# Fitting an antibody to muconolactone Delta-isomerase

How does a binder grip a surface where acids and bases sit side by side? At this site on muconolactone Delta-isomerase, glutamates, lysines and an arginine mingle with nonpolar residues across helices and nearby loops. A charge that suits one neighbor can repel the next.

Here is the target: MALFHVRMDVAIPRDLDPKVRDETIAKEKAYSQELQRSGKWPEIWRIVGQYSNISIFDVESADELHEILWNLPLFPYMNIEIMPLTKHGSDVK

And here is our starting antibody Fv: VH: QVQLQQSGAELSKPGASVKMSCKASGYNIFTYTMHWIKQRPGQGLEWIGYIDLSRGKIEYNQNFKDKATLTADKSSSTAYMELSSLTSEDSAVYYCARRFLGFDYWGQGTTLTVSS VL: DIQLTQSPSSLAVSAGDNVTMSCKSSQSLVESDDDTNLLAWYQQKPGQSPKLLIYWAYLRESGVPDRFTGSGSGTDFTLTISRVQVEDLAIYYCHQTLKQSTFGGGTKLEIK

Structure prediction before any mutation:
């Protein structure tokens, strides 16, 4: 298993059809919650004041993370930054 | 592109065991859980259990805990279900299905006939 | 276990009709907030595997025609098929994933 810190910044076009926008957002919520329940997306945090999040993914590999992010309903409207993580030597857990 | 290919029909005798397979292609098998569903002739759908290869977790419907054994082979992207101590009540079509938000892809089904 | 009861068990309609079928749950299917209901609908045509139509009670799976509409919340859910076509001949199942998966008994749709 591998840990990744992921920042997602979302910018939905202002001229997107409101019905398409609302459906895409609902599908994004469903997608993310399914992965959260499965333990692959253990943390998601709102960046205060921005349509952005900081997330932690716990997945098998970078290839799996890529597939997950690529298939996000809001992927076309995202800028994504990824930072691989590993256990810190000072961790008491 | 996503395909779940199940093994062929099985004819078995009461008391025997059978092992059927579900080969996955076109996606990452670690991202999605693999589920098994039973459908007896003319009847509805009954969930058997799932296997999660990424977490090493297996969960069974209580009605199938002593009947079904779920395994998988990572290198061949193949899930397996073994049914033991077969009776006529085990005669059914068995599906494998990938789960994401629902069972979005299903195998074609494996027909098991248990006859004396 | 959460029991799902579908009604009617069968119905027959003419092509072009609108149909509605019901799925009732023994427990609320709401998960993280009031708008998240973990209920899905499947279509199974004769001799075929089930096909996912609807998830989260109302979200249409990709490639499913918009004449299929899911609605409802809590314990009461509805699948509506507008302008029914001959190819819609199937058994329709509801399915919940709030707990261990269970399916309704199905509603058989026939076209006169």
């Amino acid at each position: 298993m591998a840990l990744f810190h992921v920042r997602m910044d979302v910018a939905i076009p202002r001229d997107l059809d409101p019905k398409v926008r609302d459906e895409t957002i609902a599908k994004e919520k469903a997608y993310s919650q399914e992965l959260q329940r499965s333990g692959k997306w253990p943390e998601i945090w709102r960046i205060v004041g921005q349509y952005s999040n900081i997330s932690i993914f716990d997945v098998e590999s970078a290839d799996e993370l890529h597939e997950i992010l690529w298939n996000l309903p809001l992927f076309p409207y995202m800028n994504i930054e990824i930072m691989p993580l590993t256990k810190h030597g000072s961790d008491v857990k | 592109q996503v395909q779940l290919q199940q093994s062929g029909a099985e004819l078995s005798k009461p008391g025997a065991s059978v092992k059927m397979s579900c080969k996955a292609s076109g996606y990452n098998i670690f991202t999605y859980t693999m589920h098994w569903i039973k459908q007896r002739p003319g009847q509805g759908l009954e969930w058997i259990g799932y296997i999660d290869l990424s977490r090493g977790k297996i969960e069974y419907n209580q009605n199938f805990k002593d009947k079904a054994t779920l395994t998988a082979d990572k290198s061949s992207s193949t899930a397996y279900m073994e049914l033991s101590s077969l009776t006529s009540e085990d005669s059914a079509v068995y599906y494998c299905a990938r789960r994401f938000l629902g069972f979005d892809y299903w195998g074609q089904g494996t027909t098991l006939t248990v006859s004396s | 276990d959460i029991q799902l009861t579908q009604s009617p068990s069968s119905l027959a309609v003419s092509a072009g009709d609108n149909v509605t079928m019901s799925c009732k749950s023994s427990q609320s299917l709401v998960e993280s907030d009031d708008d998240t209901n973990l209920l899905a609908w499947y279509q199974q045509k004769p001799g075929q595997s089930p096909k996912l139509l609807i998830y989260w009670a109302y979200l249409r799976e990709s490639g499913v025609p918009d004449r299929f509409t899911g609605s409802g919340s809590g314990t009461d859910f509805t699948l509506t098929i507008s302008r029914v076509q001959v190819e819609d001949l199937a058994i329709y199942y509801c399915h919940q994933t709030l707990k261990q998966s269970t399916f309704g008994g199905g509603t058989k749709l026939e076209i006169k």

Everything we say about structures and binding comes from computation rather than measurement. H: and L: mark the antibody's heavy and light chains, and unprefixed residues belong to the target. Numbering runs sequentially along each chain. Each variant is built from the running best and compared with it.

## H:Y27R and L:Y55F

With these mutations, predicted binding weakens. In CDR-H1, H:Y27 grazes E67, and arginine only grazes H66 and E67, forming no salt bridge. Framework residue L:Y55 brushes K27 and A30, while phenylalanine rests against K27. Elsewhere, backbone hydrogen bonds from H:F30 to K40 and H:L101 to E34 disappear. We cannot separate the two mutations, and we keep the starting design.

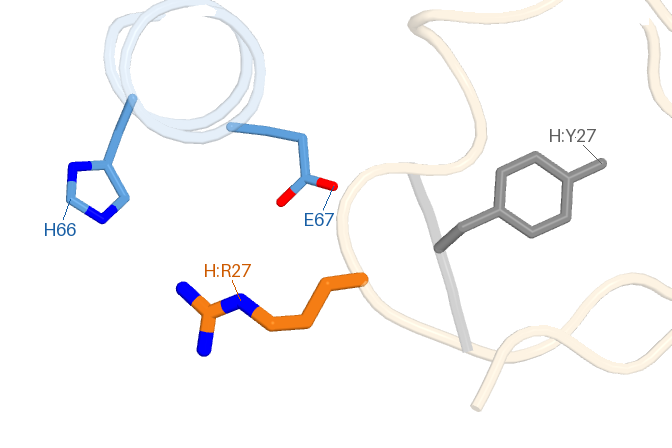
H:Y27R near H66 and E67, with the old side chain gray, the new one orange and target residues blue. Only one of the repeated predictions is pictured each time, with dashes for its possible hydrogen bonds; the text follows the consensus of the predictions, so the two can differ.

## L:E31Y

Our model estimates that L:E31Y boosts binding. The CDR-L1 glutamate lies against R37 without a salt bridge, whereas tyrosine covers both R37 and Q33. A broad ring plausibly suits these long side chains. L:D35 also gains a salt bridge with K29, and the L:T97 backbone a hydrogen bond to R37. This becomes the running best.

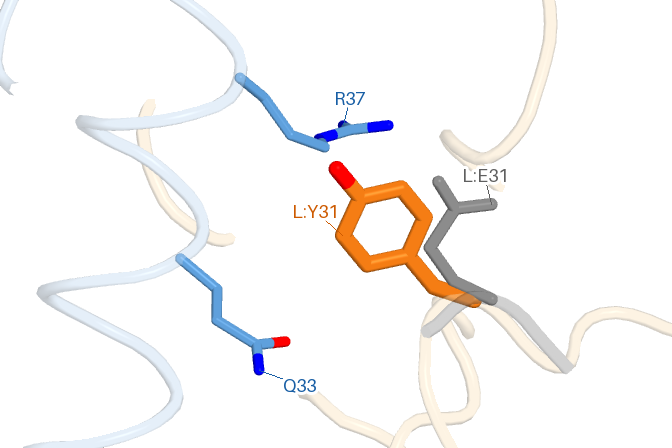
L:E31Y beside Q33 and R37.

## L:L38P

With L:L38P, binding is predicted to weaken. This CDR-L1 leucine leans on R37, but proline makes no lasting target contact. The hydrogen bond from L:S32 to Q33 and the salt bridge from L:D33 to K29 also go, suggesting that proline's constrained backbone disturbs the loop. Leucine stays.

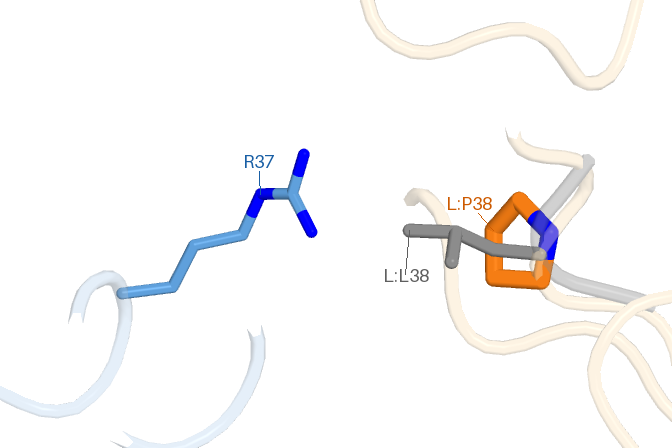
L:L38P near R37.

## H:F100D and L:L98F

This variant is computed to be by far the weaker binder. H:F100, in CDR-H3, nestles against Y31, E34 and L35, while aspartate only skims Y31 and E34. In CDR-L3, either residue at L:98 merely brushes R37. Trading nonpolar contact for an acid beside E34 is the likelier culprit, though the pairing prevents certainty. We carry neither forward.

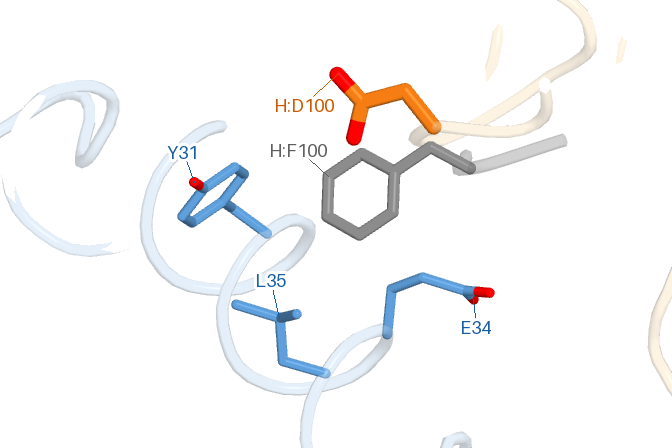
H:F100D beside Y31, E34 and L35.

## H:D52Y and H:F100L

Should we adopt this pair, the target is expected to be held more tightly. H:D52, in CDR-H2, has no lasting contact. Tyrosine reaches S38 and K40 and hydrogen-bonds to the S38 backbone, while H:S54 gains a hydrogen bond to E60. Leucine at H:100 keeps phenylalanine's partners, Y31, E34 and L35. The added reach may outweigh the lost salt bridge from H:R99 to E34, but this comparison cannot divide the credit. Both mutations join the running best.

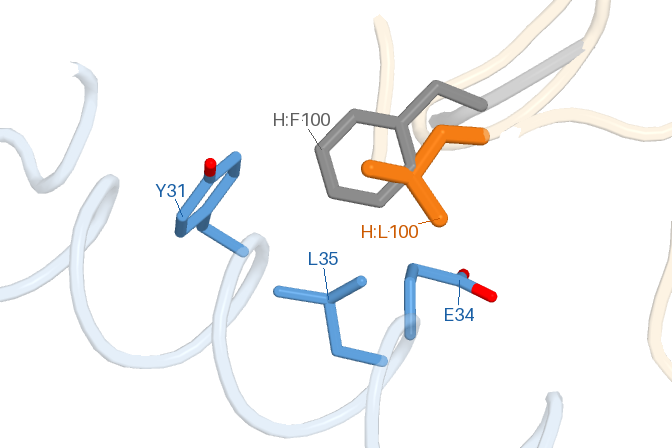
H:F100L against Y31, E34 and L35.

## L:Y55Q

In the prediction, L:Y55Q looks like a far worse binder. The framework tyrosine now rests on A30, whose methyl group is a natural partner for a ring. With glutamine, the complex cannot be placed reliably, so we have no new contacts to interpret. Tyrosine stays.

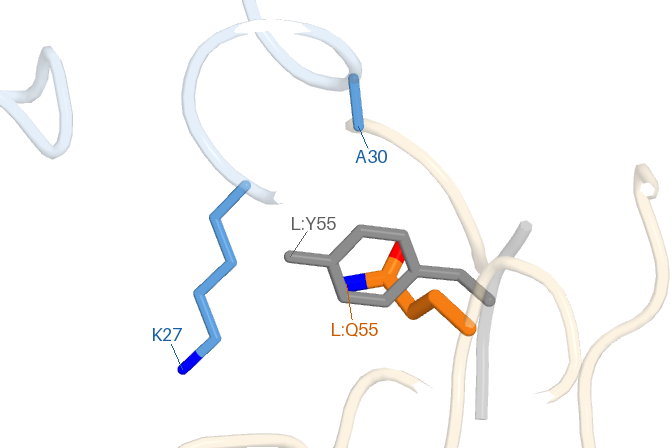
L:Y55Q, with K27 and A30 drawn.

## H:N28A and H:L100P

Here predicted binding deteriorates sharply. Alanine at H:28, in CDR-H1, keeps the backbone hydrogen bond to E67 but gives up asparagine's contact with E64. Proline at H:100 still meets Y31 and E34 but misses L35. Hydrogen bonds from H:T31, H:Y52 and H:S54 are lost too. Shorter side chains or an altered CDR-H3 backbone could be responsible. The running best stands.

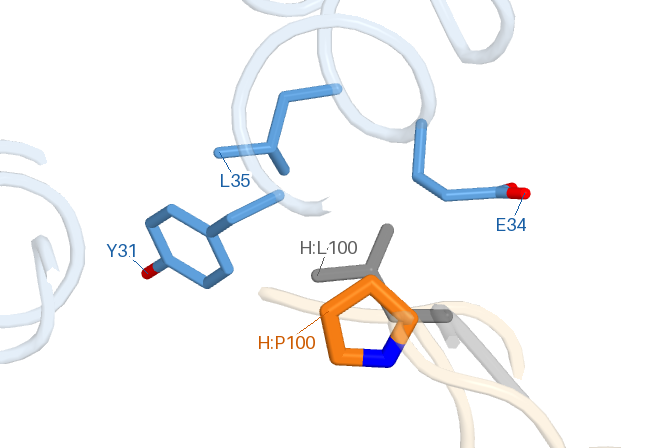
H:L100P beside Y31, E34 and L35.

## L:Y55N

Our model estimates that L:Y55N greatly diminishes binding. Asparagine loses tyrosine's contact with A30 and finds no replacement. Heavy-chain contacts shift as well, with H:Y52 losing its bond to the S38 backbone. Since both amides fare badly, we might infer that the ring helps seat the whole Fv. We keep tyrosine.

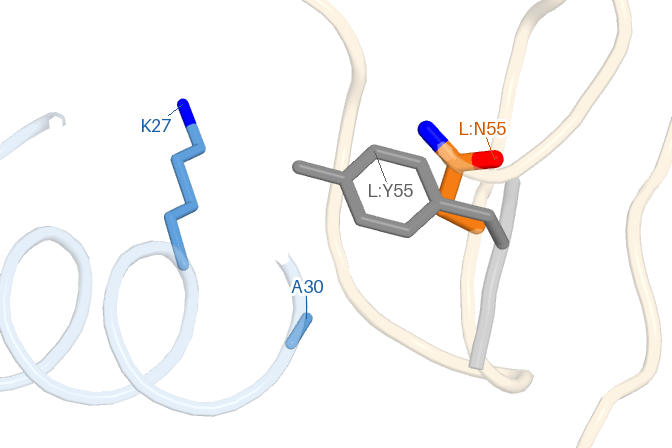
L:Y55N near K27 and A30.

## L:T36S and L:W56H

With this pair, predicted binding improves. In CDR-L1, threonine's contact with K29 gives way to a serine hydrogen bond with Q33. In CDR-L2, tryptophan spans K29, A30 and Q33, whereas histidine sits against A30 and E34, preserving the hydrogen bond to E34. Smaller polar side chains may fit this helix face better, though neither mutation is tested alone. Both enter the running best.

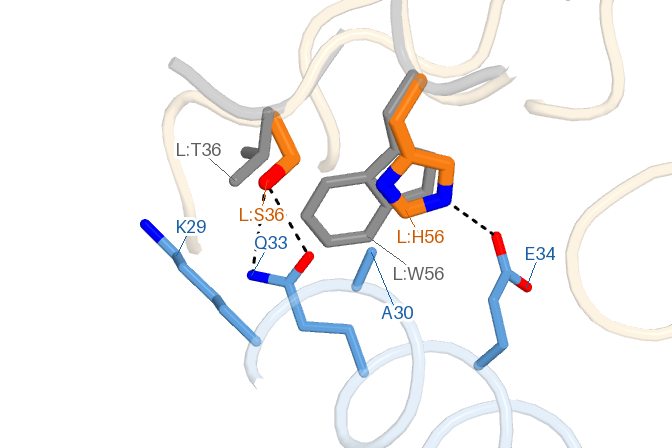
L:W56H and L:T36S beside K29, A30, Q33 and E34.

## H:L100F

This reversion is predicted to be much the weaker binder. Both side chains touch Y31, E34 and L35, so their partners alone do not explain it. Farther away, H:N28 loses its hold on E64 and E67, and H:F30 its backbone bond to K40. Perhaps the bulkier ring shifts the heavy chain. This single mutation shows that leucine is favored in the current background, and we retain it.

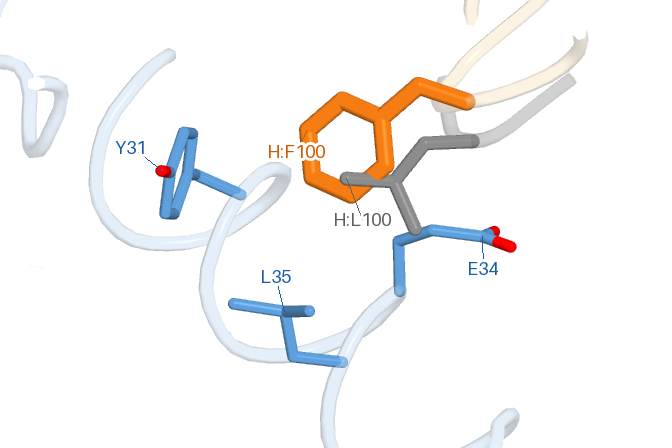
H:L100F against Y31, E34 and L35.

## H:Y52K and L:Y55L

Should we adopt these mutations, the modelled grip becomes far weaker. H:Y52 lies against S38 and K40, bonding to both the backbone and side chain of S38, while lysine only grazes S38. H:S54 loses its bonds to K40 and E60. Leucine at L:55 loses A30, suggesting that nonpolar character alone is insufficient there. Either change could be costly, and both tyrosines stay.

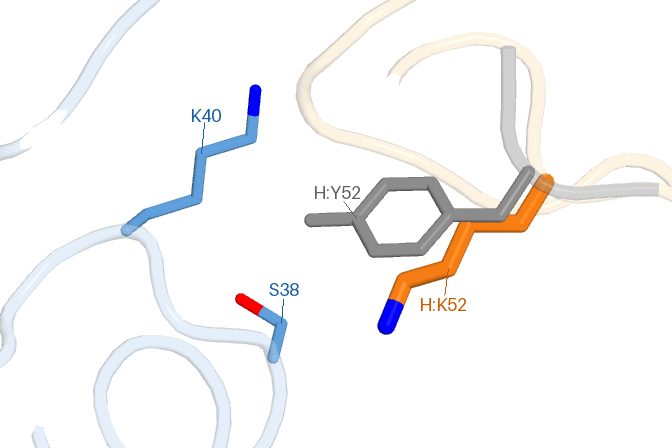
H:Y52K near S38 and K40.

## L:Y31D and L:L39F

This variant looks like a far worse binder in the prediction. Aspartate replaces the ring's contact with R37 by a salt bridge, but L:T97 loses its hydrogen bonds to that arginine. Neither residue at L:39, also in CDR-L1, holds contact with the target. Charge pairing may be a poor substitute for the ring, although L:L39F could also disturb the loop. We keep neither.

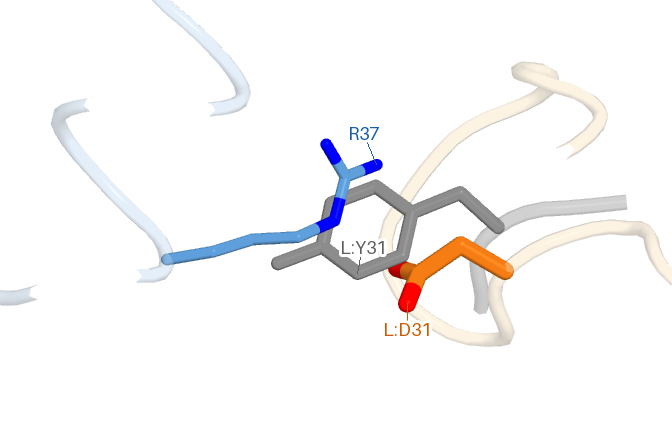
L:Y31D beside R37.

## H:Y52R and L:L38F

Predicted binding deteriorates with this pair. Arginine gives up tyrosine's bonds to S38 and brings positive charge close to K40, while H:S54 again loses K40 and E60. Phenylalanine at L:38 presses against E34 and R37, which leucine now only brushes. That extra contact may not offset the losses in CDR-H2. The running best is unchanged.

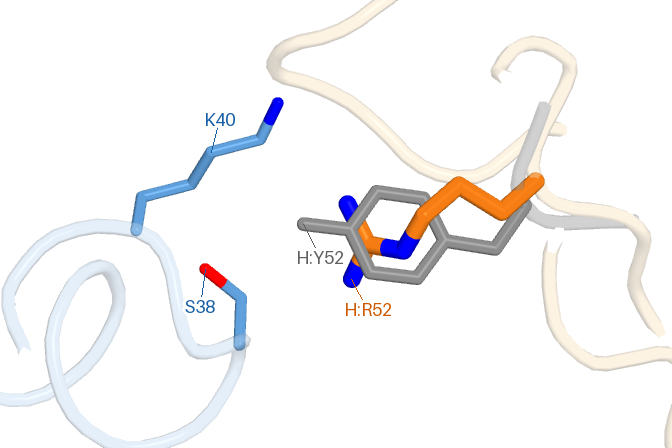
H:Y52R near S38 and K40.

## L:Y31W and L:L38E

Our model estimates that these mutations diminish binding. Tryptophan lies against R37, as tyrosine does. Glutamate at L:38 gains a salt bridge with R37 but also approaches E34, so repulsion may offset attraction. The bonds from L:S36 to Q33 and from the L:T97 backbone to R37 disappear. We cannot assign the cost to either mutation, and both are dropped.

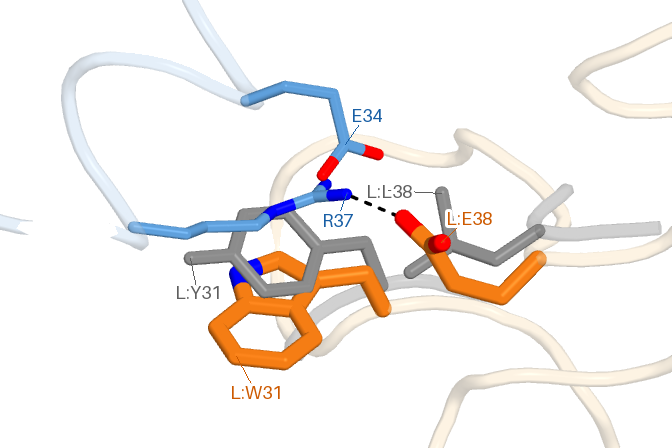
L:L38E and L:Y31W beside E34 and R37.

## L:D34T

With L:D34T, predicted binding holds about steady. The CDR-L1 aspartate forms a salt bridge with K29 and a hydrogen bond to Q33, while threonine merely skims Q33. Those interactions may add little, perhaps because water competes for them. Aspartate stays.

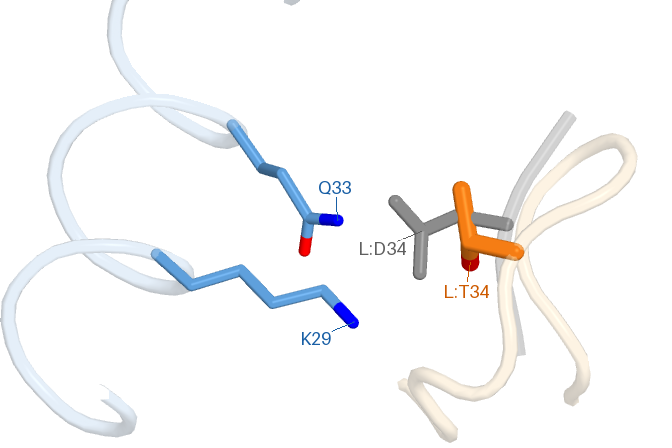
L:D34T near K29 and Q33.

## What this target wants

The overall best carries H:D52Y, H:F100L, L:E31Y, L:T36S and L:W56H. It is predicted to bind far better than the start, with a confidently modelled interface.

Here is its sequence: VH: QVQLQQSGAELSKPGASVKMSCKASGYNIFTYTMHWIKQRPGQGLEWIGYIYLSRGKIEYNQNFKDKATLTADKSSSTAYMELSSLTSEDSAVYYCARRLLGFDYWGQGTTLTVSS VL: DIQLTQSPSSLAVSAGDNVTMSCKSSQSLVYSDDDSNLLAWYQQKPGQSPKLLIYHAYLRESGVPDRFTGSGSGTDFTLTISRVQVEDLAIYYCHQTLKQSTFGGGTKLEIK

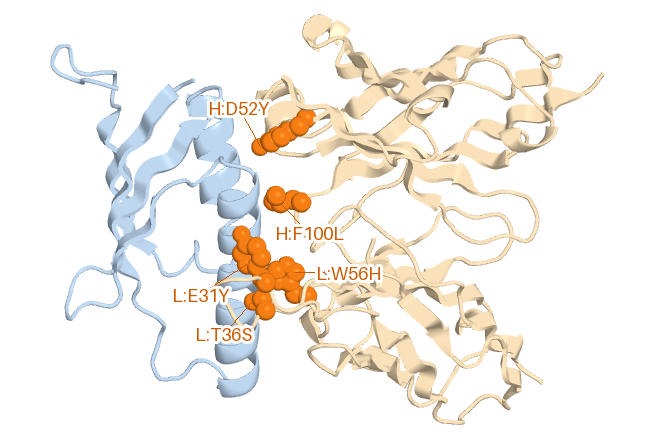
The final complex, with the target pale blue, the binder pale orange and side chains that differ from the start as orange spheres.

The predictions favor uncharged side chains that fit closely: leucine at H:100 against Y31, E34 and L35, tyrosine at L:55 on A30, and tyrosine at L:31 on R37. With evidence only from paired mutations, they also favor tyrosine at H:52 by S38 and K40, and the small polar pair L:S36 and L:H56 by Q33 and E34. Around these, CDR-H1 holds E64 and E67, H:S54 bonds to K40 and E60, and L:T97 to R37.

They disfavor amides at L:55, phenylalanine at H:100 in the final background, and proline at L:38. Less certainly, they argue against aspartate or proline at H:100, bases at H:52, and acids at L:31 or L:38. On this charged surface, a new salt bridge is no guarantee of better predicted binding.